User: The target is an SRPBCC domain-containing protein from a Chloroflexota bacterium.

Target sequence: MTTRTDGTPIRHVVRVEAPIDIVRTYFTDPKRIVEWWPTRATVDLRVGGELKFEFDQPDGRTDSARGTFVELARDRIVLTWGFDRDAALPPGSSRVEITLEADGRATVVRLEHRGLPETHRRSHDDGWAYFLSRLTSVARSNA

Starting antibody Fv, numbered sequentially along each chain: VH: EVQLVESGGGLVQPKGSLKLSCAASGFTFKDYTMNWVRQAPGKGLEWVARIRAVSSGGVTYYADSVKDRFTISRDDSQSMLYLQMNNLKTEDTAMYYCVRSYFAYWGQGTSVTVSS VL: DIQMTQSPASLSASVGETVTITCRASGNIYKRLAWFQQKQGKSPQLLVYNADKLVDGVPSRFSGSGSGTQYSLKINSLQPEDFGSYYCQHYFLDPTTFGGGTKLEIK

Predicted structure:
């Protein structure tokens, strides 16, 4: 269930020391996705295809996120996003937009998350800072 | 019910070898990253090794204190975690715990004593 | 690798007192910090995760706080069952590491 669309999306920009084609696999390949983002991932990689991410928590709980791919280009990936057990942020209620730009041997990743209710903005902003920091470390190690 | 049961500890001489086992039940073992953590008598917790799920590449990581002497491995068909310990030293004497990430589930431990 | 510096190493306190244990990370761990309690002869038990989230069933007299590189566990109104050892742990990147521990003893 969508509560309120905030006019100000969450924005993050990180520079990843790996070529664009490698960095893209960290958003499309479940084996790469789980290196930085969810604990487990299922991906139907096509426009309209579903994704399901599971996030294990330190207390033994597992949170399940679901979405669908809206756009799948070499330099841009758009997906819908929400959590199975979050009435304020259900599946389909928000949108994650990822833009990739080659910068020499590196890639600039621009991430925008739109449609978050105000109650979820800080936690997702902190979460994206955390996850994207992991991405920069993991992708460099594998490049 | 998540259960982790360690075995294979015992008394061993310096430079000897020992293989620890951890039998897992109550969860889909192949999907989880697993760890060994040890605790020397009267001392704190020390992370030893980690092995990621095969679906995440099965990557292994080791503490510097055990690198090149210990090997973590898993058998997903039998839901078993292993720690092969070679060239053992007296400072390896500890209780060894099998731990599922993110560290909410610990076994009861198996004791390893390295002594002449 | 990120190292955790935990202080104090030991602490004596009386029932009813309030104590604070601290951990400092050598780099930003983005609040991916857990606190564990270990009673003598037992496996560690998770108390707090993500710096400030209390595990269900843990008494509310326990609280965690912090961000960046500085984190604390506070225990209000100590009870007899609270004495034992406490450890922090980060899980931001591999390898995960533990603080050196704090032994909380009855005065």
């Amino acid at each position: 269930m969508t509560t309120r669309t905030d006019g100000t999306p969450i924005r993050h920009v990180v520079r990843v020391e790996a070529p664009i084609d490698i960095v893209r696999t960290y958003f499309t390949d479940p084996k790469r996705i789980v290196e930085w983002w969810p604990t487990r991932a299922t991906v139907d990689l096509r426009v309209g295809g579903e994704l399901k991410f599971e996030f294990d928590q330190p207390d033994g709980r597992t949170d399940s996120a679901r979405g669908t791919f809206v756009e799948l280009a070499r330099d841009r990936i758009v997906l819908t996003w929400g959590f199975d057990r979050d009435a304020a942020l259900p599946p389909g209620s928000s949108r994650v937009e990822i833009t990739l730009e080659a910068d020499g041997r590196a890639t600039v990743v621009r991430l925008e998350h739109r449609g978050l209710p105000e109650t979820h903005r800080r936690s997702h902003d902190d979460g994206w800072a955390y996850f994207l920091s992991r991405l920069t470390s993991v992708a460099r190690s594998n490049a | 019910e998540v259960q982790l049961v360690e075995s294979g500890g015992g008394l061993v001489q310096p430079k000897g070898s020992l293989k620890l086992s951890c039998a897992a039940s109550g969860f889909t073992f192949k999907d989880y990253t697993m760890n060994w953590v040890r605790q020397a008598p009267g001392k704190g917790l020390e992370w030893v090794a980690r092995i990621r799920a095969v679906s995440s590449g099965g990557v292994t990581y080791y503490a510097d204190s055990v690198k090149d002497r210990f090997t973590i491995s898993r058998d997903d068909s039998q839901s078993m975690l292993y720690l092969q310990m070679n060239n053992l030293k007296t400072e390896d004497t500890a209780m060894y715990y099998c731990v599922r990430s993110y560290f909410a589930y610990w076994g009861q431990g198996t004791s390893v004593t390295v002594s002449s | 690798d990120i190292q955790m510096t935990q202080s104090p190493a030991s602490l004596s306190a009386s029932v009813g007192e309030t104590v604070t244990i601290t951990c400092r990370a050598s780099g930003n761990i983005y609040k991916r910090l857990a606190w564990f309690q270990q009673k003598q002869g037992k496996s560690p038990q998770l108390l707090v995760y993500n710096a400030d989230k209390l595990v269900d069933g843990v008494p509310s007299r326990f609280s965690g706080s912090g961000s960046g590189t500085q984190y604390s566990l506070k225990i209000n109104s100590l009870q007899p069952e609270d004495f034992g050892s406490y450890y922090c742990q980060h899980y931001f990147l591999d390898p995960t590491t533990f603080g050196g521990g704090t032994k909380l003893e009855i005065k």

All structures and outcomes here come from prediction, not measurement.

What happens in the first round, with heavy-chain Tyr32 to Arg?

Reply: Predicted affinity increases greatly. In CDR-H1, the tyrosine only grazes target Asp56 and Thr62, whereas arginine forms a salt bridge with Asp56. That pairing apparently outweighs having target Arg40's positive charge nearby. Arg32 is carried forward.

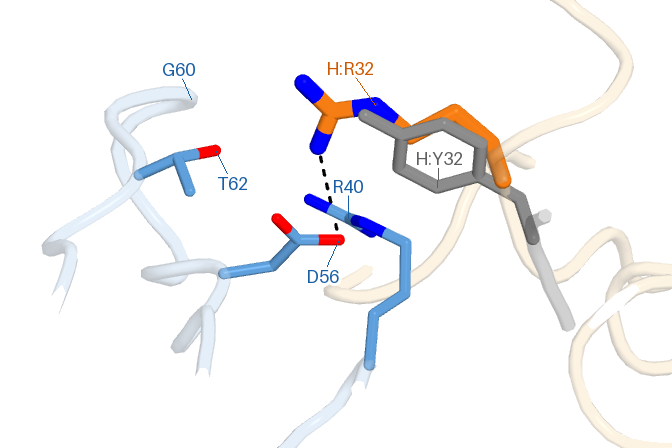
Heavy-chain Tyr32 to Arg, with the old side chain gray, the new one orange, and target Arg40, Asp56, Gly60 and Thr62 blue. The close-ups each come from a single predicted structure, whose polar contacts are dashed; the text goes by what most predictions agree on, which may be fewer bonds.

User: What about light-chain Phe92 to Tyr?

Reply: This is a better predicted binder, and Tyr92 stays. Both CDR-L3 rings lie against target helix residues Tyr130, Ser133 and Arg134, with a backbone hydrogen bond to Arg134. Tyrosine adds a hydrogen bond to Ser133, plausibly the source of the gain, although light-chain Tyr30 loses its own bond to that serine.

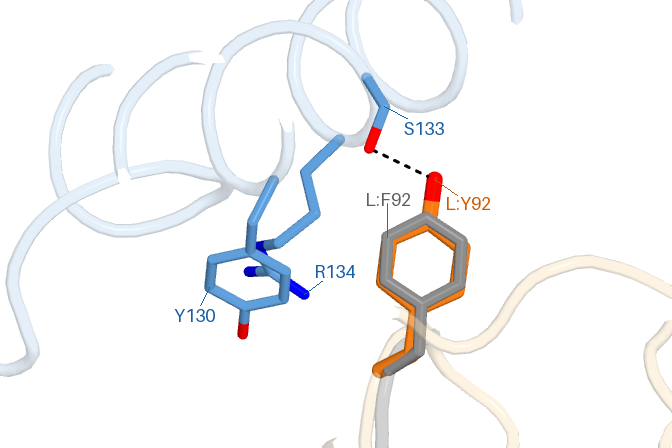
Light-chain Phe92 to Tyr beside target Tyr130, Ser133 and Arg134.

User: And heavy-chain Ser101 to Tyr?

Reply: Predicted affinity is essentially unchanged. Neither side chain at this CDR-H3 position makes lasting contact with the target, so serine remains.

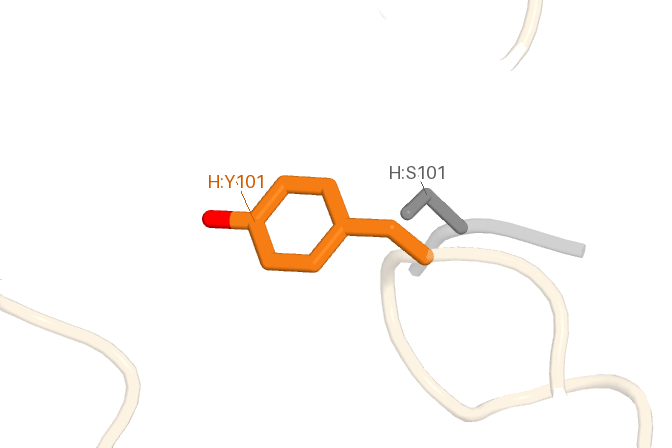
Heavy-chain Ser101 to Tyr, with no target residue near enough to draw.

User: Next door, how does heavy-chain Tyr102 to Phe fare?

Reply: It ties in silico with the best design so far. Either ring rests against target Asp56, Gln57 and Pro58, suggesting the hydroxyl contributes little. Tyrosine is retained.

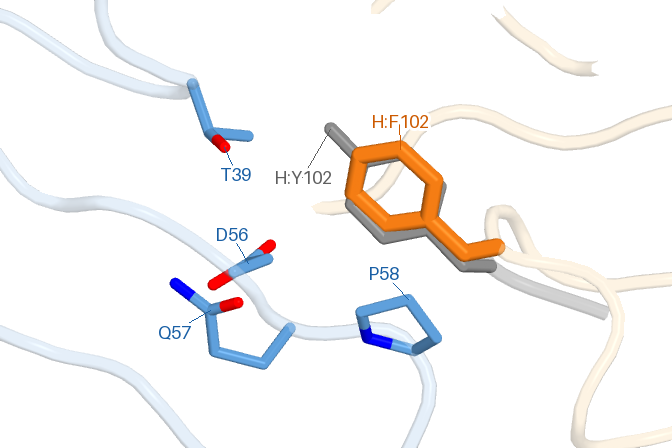
Heavy-chain Tyr102 to Phe beside target Thr39, Asp56, Gln57 and Pro58.

User: What if heavy-chain Arg32 to His, Ser56 to Thr and Tyr102 to Gly accompany light-chain Thr96 to Ile?

Reply: Predicted affinity is much lower, and the set is dropped. His32 loses the salt bridge to target Asp56, and Gly102 only skims Pro58. In CDR-H2, Thr56 keeps serine's contact with target Val34 but not its hydrogen bond to the Thr39 backbone. Light-chain position 96 stays off the interface. The lost salt bridge is a likely contributor, though not isolated here.

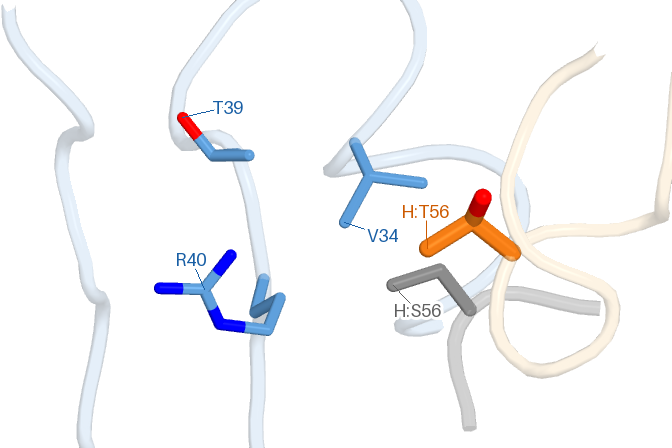
Heavy-chain Ser56 to Thr near target Val34, Thr39 and Arg40.

User: How does light-chain Tyr49 to Leu do?

Reply: It underperforms badly in silico, so tyrosine stays. At this framework position, leucine still meets target loop residues Pro58 and Asp59 but cannot donate tyrosine's hydrogen bond to Asp59. Light-chain Tyr30 also loses contact with target Ala129. The loop seems to need a polar partner as well as nonpolar cover.

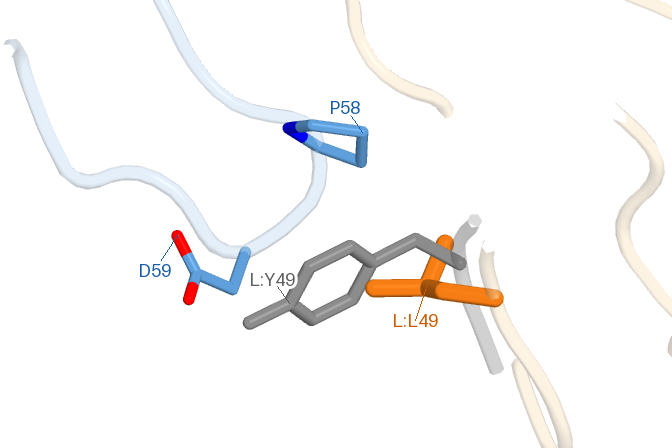
Light-chain Tyr49 to Leu beside target Pro58 and Asp59.

User: The next round combines heavy-chain Asp31 to Arg, Val54 to Lys, Ser101 to Tyr and Ala104 to Leu. What follows?

Reply: Predicted affinity is higher, and all four are carried forward. Arg31 keeps the backbone hydrogen bond to target Arg40 and, despite their like charges, gains a salt bridge with Glu54. In CDR-H3, Leu104 reaches target Asp59, where alanine merely brushed Pro58. Lys54 and Tyr101 make no persistent contact. Arg31 and Leu104 are the plausible contributors, but their shares are unknown.

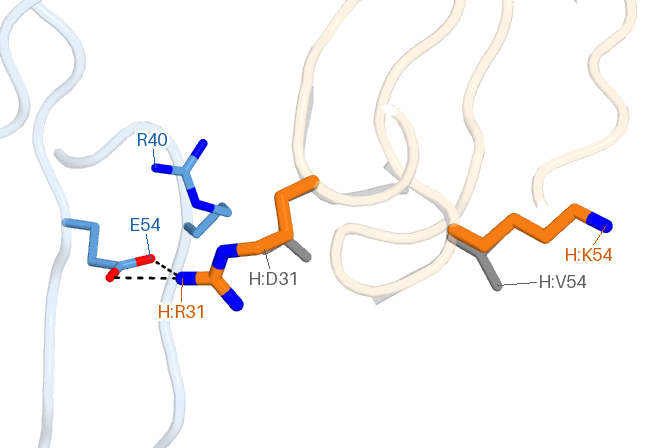
Heavy-chain Asp31 to Arg and Val54 to Lys, with target Arg40 and Glu54.

User: What about heavy-chain Arg31 to Tyr, Ser55 to Glu and Ser56 to Tyr, plus light-chain Tyr92 to His?

Reply: The combination is computed to be unfavorable and is set aside. Tyr31 leans on target Arg40 but loses the hydrogen bond to it and the Glu54 salt bridge. His92 preserves its hydrogen bonds but no longer fits snugly against Ser133 and Arg134. Tyr56 spreads over target Lys31, Val34 and Arg40, bonding to the Ala41 backbone instead of Thr39, while Glu55 grazes Lys31. These new contacts apparently fail to compensate.

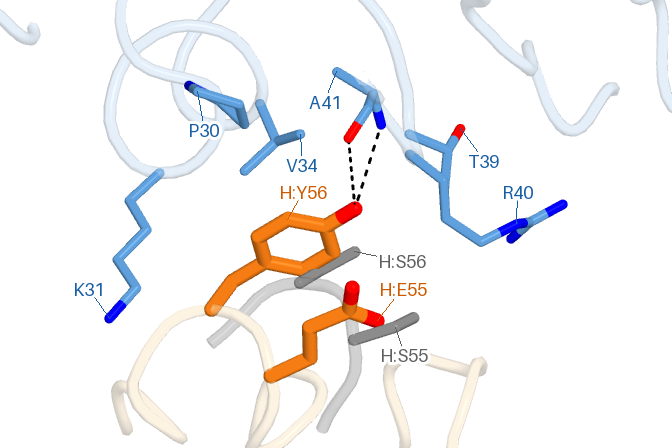
Heavy-chain Ser56 to Tyr and Ser55 to Glu near target Lys31, Val34, Thr39, Arg40 and Ala41.

User: And heavy-chain Ser56 to Asp and Arg100 to Thr, with light-chain Tyr30 to Gln and Tyr49 to Phe?

Reply: That makes a far poorer predicted binder, so none is kept. Phe49 lacks the hydrogen bond to target Asp59, as leucine did. Heavy-chain Asp56 loosens from target Val34 and loses the Thr39 bond, and Thr100 gives up a faint touch on Gly60. In CDR-L1, Gln30 bonds to the target's Tyr130 backbone but leaves Ser133, while light-chain Tyr92 loses packing against Arg134. The cost may be spread across these sites.

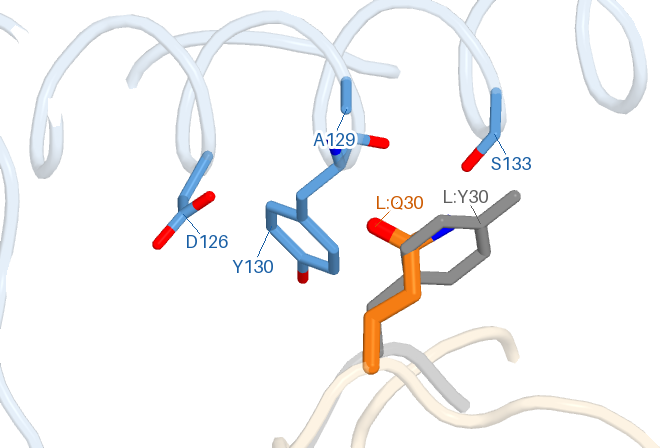
Light-chain Tyr30 to Gln beside target Asp126, Ala129, Tyr130 and Ser133.

User: What does heavy-chain Ser56 to Thr do alone?

Reply: Predicted affinity holds about level. Threonine still touches target Val34 and trades the Thr39 backbone hydrogen bond for contact with Arg40, apparently an even exchange. The best design so far keeps serine.

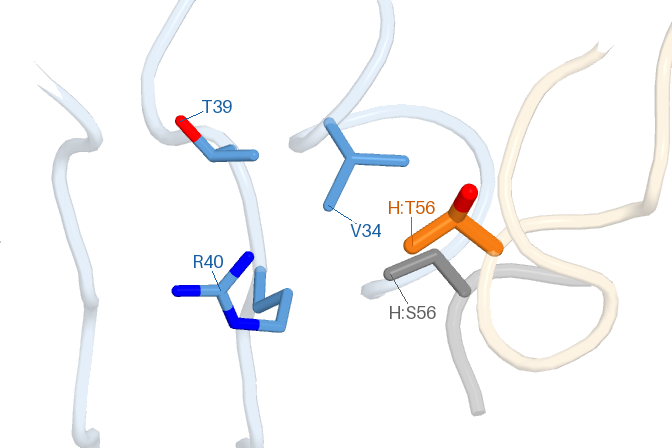
Heavy-chain Ser56 to Thr with target Val34, Thr39 and Arg40.

User: How about heavy-chain Tyr102 to Val with light-chain Tyr30 to Thr, Tyr91 to Pro and Tyr92 to Trp?

Reply: Predicted affinity decreases, and the set is discarded. Val102 preserves the ring's contacts, but the light chain's hold shifts. Thr30 hardly reaches the target helix, Pro91 loses target Pro58, and Trp92 meets Pro58 instead of the helix, giving up both hydrogen bonds. Light-chain Leu93 also leaves Ser137. New contacts from light-chain His90 to Tyr130 and heavy-chain Tyr101 to Thr39 seem insufficient to replace these.

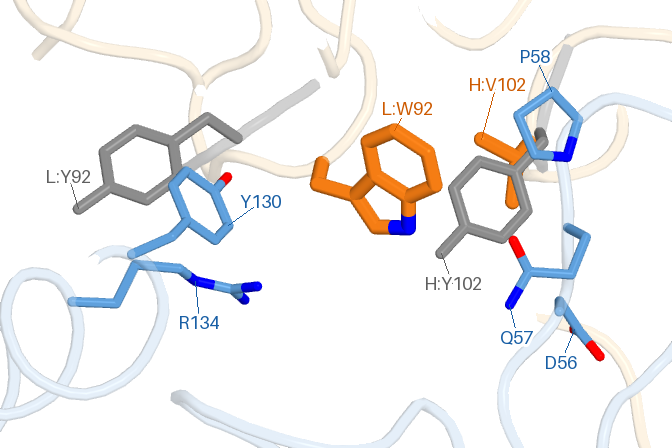
Light-chain Tyr92 to Trp and heavy-chain Tyr102 to Val, with the old binder overlaid on the new pose, near target Asp56, Gln57, Pro58, Tyr130 and Arg134.

User: What comes of heavy-chain Arg31 to Gln, Tyr102 to Phe and Leu104 to Asp, plus light-chain Tyr91 to Phe?

Reply: They are computed to be strongly unfavorable together, and none survives. Both salt bridges vanish: Gln31 loses target Glu54, and the unchanged heavy-chain Arg32 loses Asp56. Asp104 gives up leucine's contact with target Asp59, perhaps through charge repulsion. Phe91 only brushes Pro58 and Tyr130, while Phe102 keeps its contacts, as it did alone.

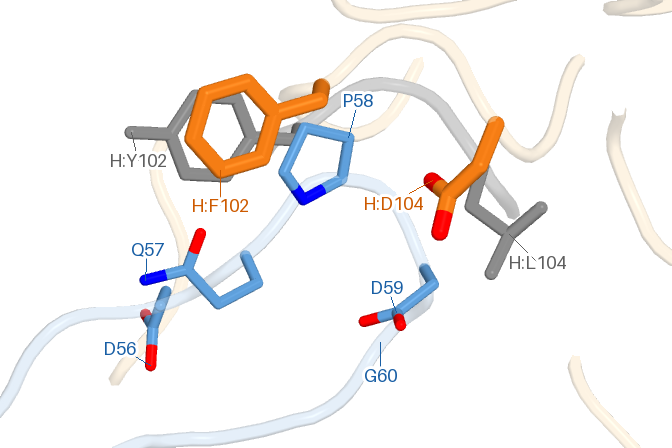
Heavy-chain Tyr102 to Phe and Leu104 to Asp near target Asp56, Gln57, Pro58, Asp59 and Gly60.

User: And heavy-chain Arg31 to Thr with light-chain Tyr49 to Phe, Tyr92 to Phe and Leu93 to Met?

Reply: This design underperforms in silico and is not kept. Thr31 retains the backbone bond to target Arg40 but loses the Glu54 salt bridge. The phenylalanines lack the hydroxyls that bond to Asp59 and Ser133, and Met93 sits more loosely than leucine against Arg134 and Ser137. Any of these losses could contribute.

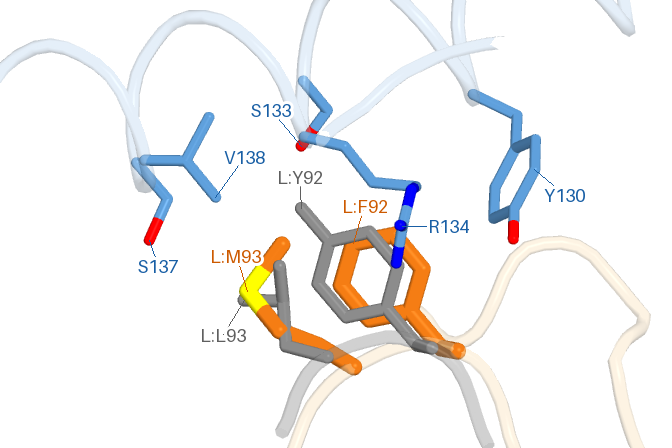
Light-chain Tyr92 to Phe and Leu93 to Met near target Tyr130, Ser133, Arg134, Ser137 and Val138.

User: What about heavy-chain Arg32 to Tyr, Arg52 to Leu, Tyr102 to Gly and Leu104 to Ala?

Reply: Predicted affinity is lower, so the best design so far stands. Tyr32 touches target Asp56 without a salt bridge, and Leu52 in CDR-H2 loses arginine's Val34 backbone bond and Glu35 contact. Gly102 leaves only faint contacts, though heavy-chain Tyr101 now meets Asp56, heavy-chain Arg100 bonds to the Gly60 backbone, and Ala104 still reaches Asp59. Removing the two arginines is a plausible cause.

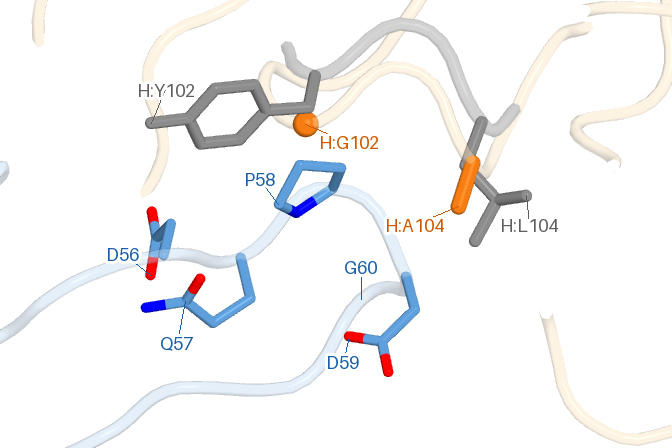
Heavy-chain Tyr102 to Gly and Leu104 to Ala near target Asp56, Gln57, Pro58, Asp59 and Gly60.

User: How do heavy-chain Thr33 to Ile, Ser56 to Thr and Tyr102 to Gly fare with light-chain Val55 to Ile?

Reply: They outperform the best design so far in silico, and all are kept. Two previously idle positions gain contacts through larger nonpolar side chains: Ile33 with target Thr39, and Ile55 in CDR-L2 with Asp59. Thr56 again touches Val34 and Arg40, while heavy-chain Arg52 picks up a bond to the Thr39 backbone. Gly102 gives up the ring's packing, but heavy-chain Tyr101 meets target Asp56, perhaps compensating. No single substitution can take the credit.

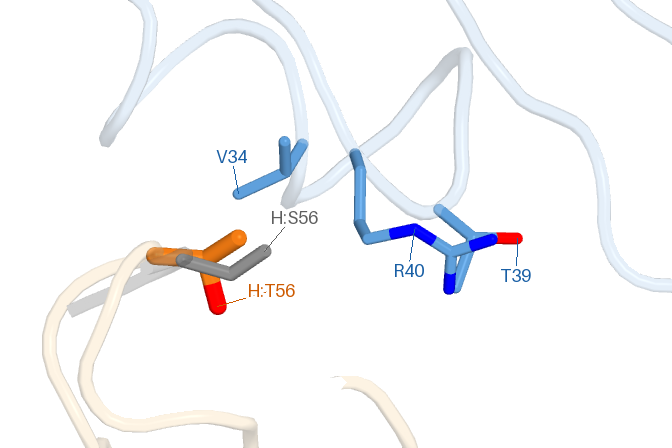
Heavy-chain Ser56 to Thr alongside target Val34, Thr39 and Arg40.

User: Which design is best overall, and what does this target want?

Reply: The last round's design is best, with a confidently modelled interface and much higher predicted affinity than the start.

Final sequences: VH: EVQLVESGGGLVQPKGSLKLSCAASGFTFKRRIMNWVRQAPGKGLEWVARIRAKSTGGVTYYADSVKDRFTISRDDSQSMLYLQMNNLKTEDTAMYYCVRYGFLYWGQGTSVTVSS VL: DIQMTQSPASLSASVGETVTITCRASGNIYKRLAWFQQKQGKSPQLLVYNADKLIDGVPSRFSGSGSGTQYSLKINSLQPEDFGSYYCQHYYLDPTTFGGGTKLEIK

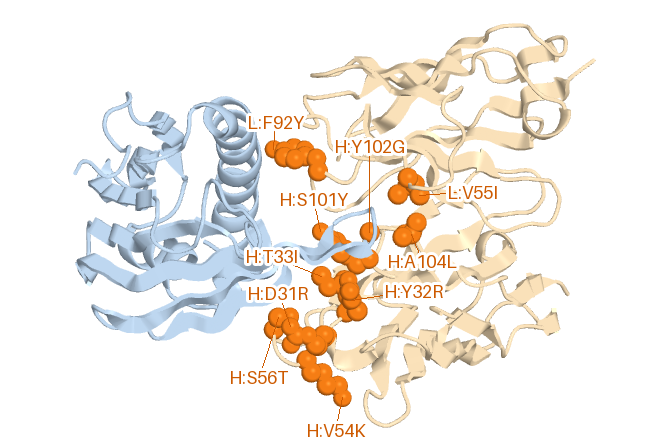
The final complex, with the target pale blue, the binder pale orange, and side chains that differ from the start as orange spheres.

The predictions favor arginines facing the target's acidic strand residues: heavy-chain Arg32 for Asp56 and, with less direct evidence, Arg31 for Glu54. They favor hydrogen-bonding tyrosines at light-chain 49, for the Pro58 and Asp59 loop, and at light-chain 92, for the helix around Ser133.

Supporting contacts, never tested singly, come from light-chain Tyr30 and Leu93 on that helix, and light-chain Tyr91, light-chain Ile55 and heavy-chain Leu104 on the loop. Heavy-chain Ile33 and Arg52 hold the Val34 and Thr39 patch. Heavy-chain 56 accepts serine or threonine, and heavy-chain 102 can do without a ring in some combinations.

The predictions argue against breaking the salt bridges, removing the hydroxyls at light-chain 49 and 92, shrinking the aromatics that face the helix and, tentatively, placing an acidic side chain beside target Asp59.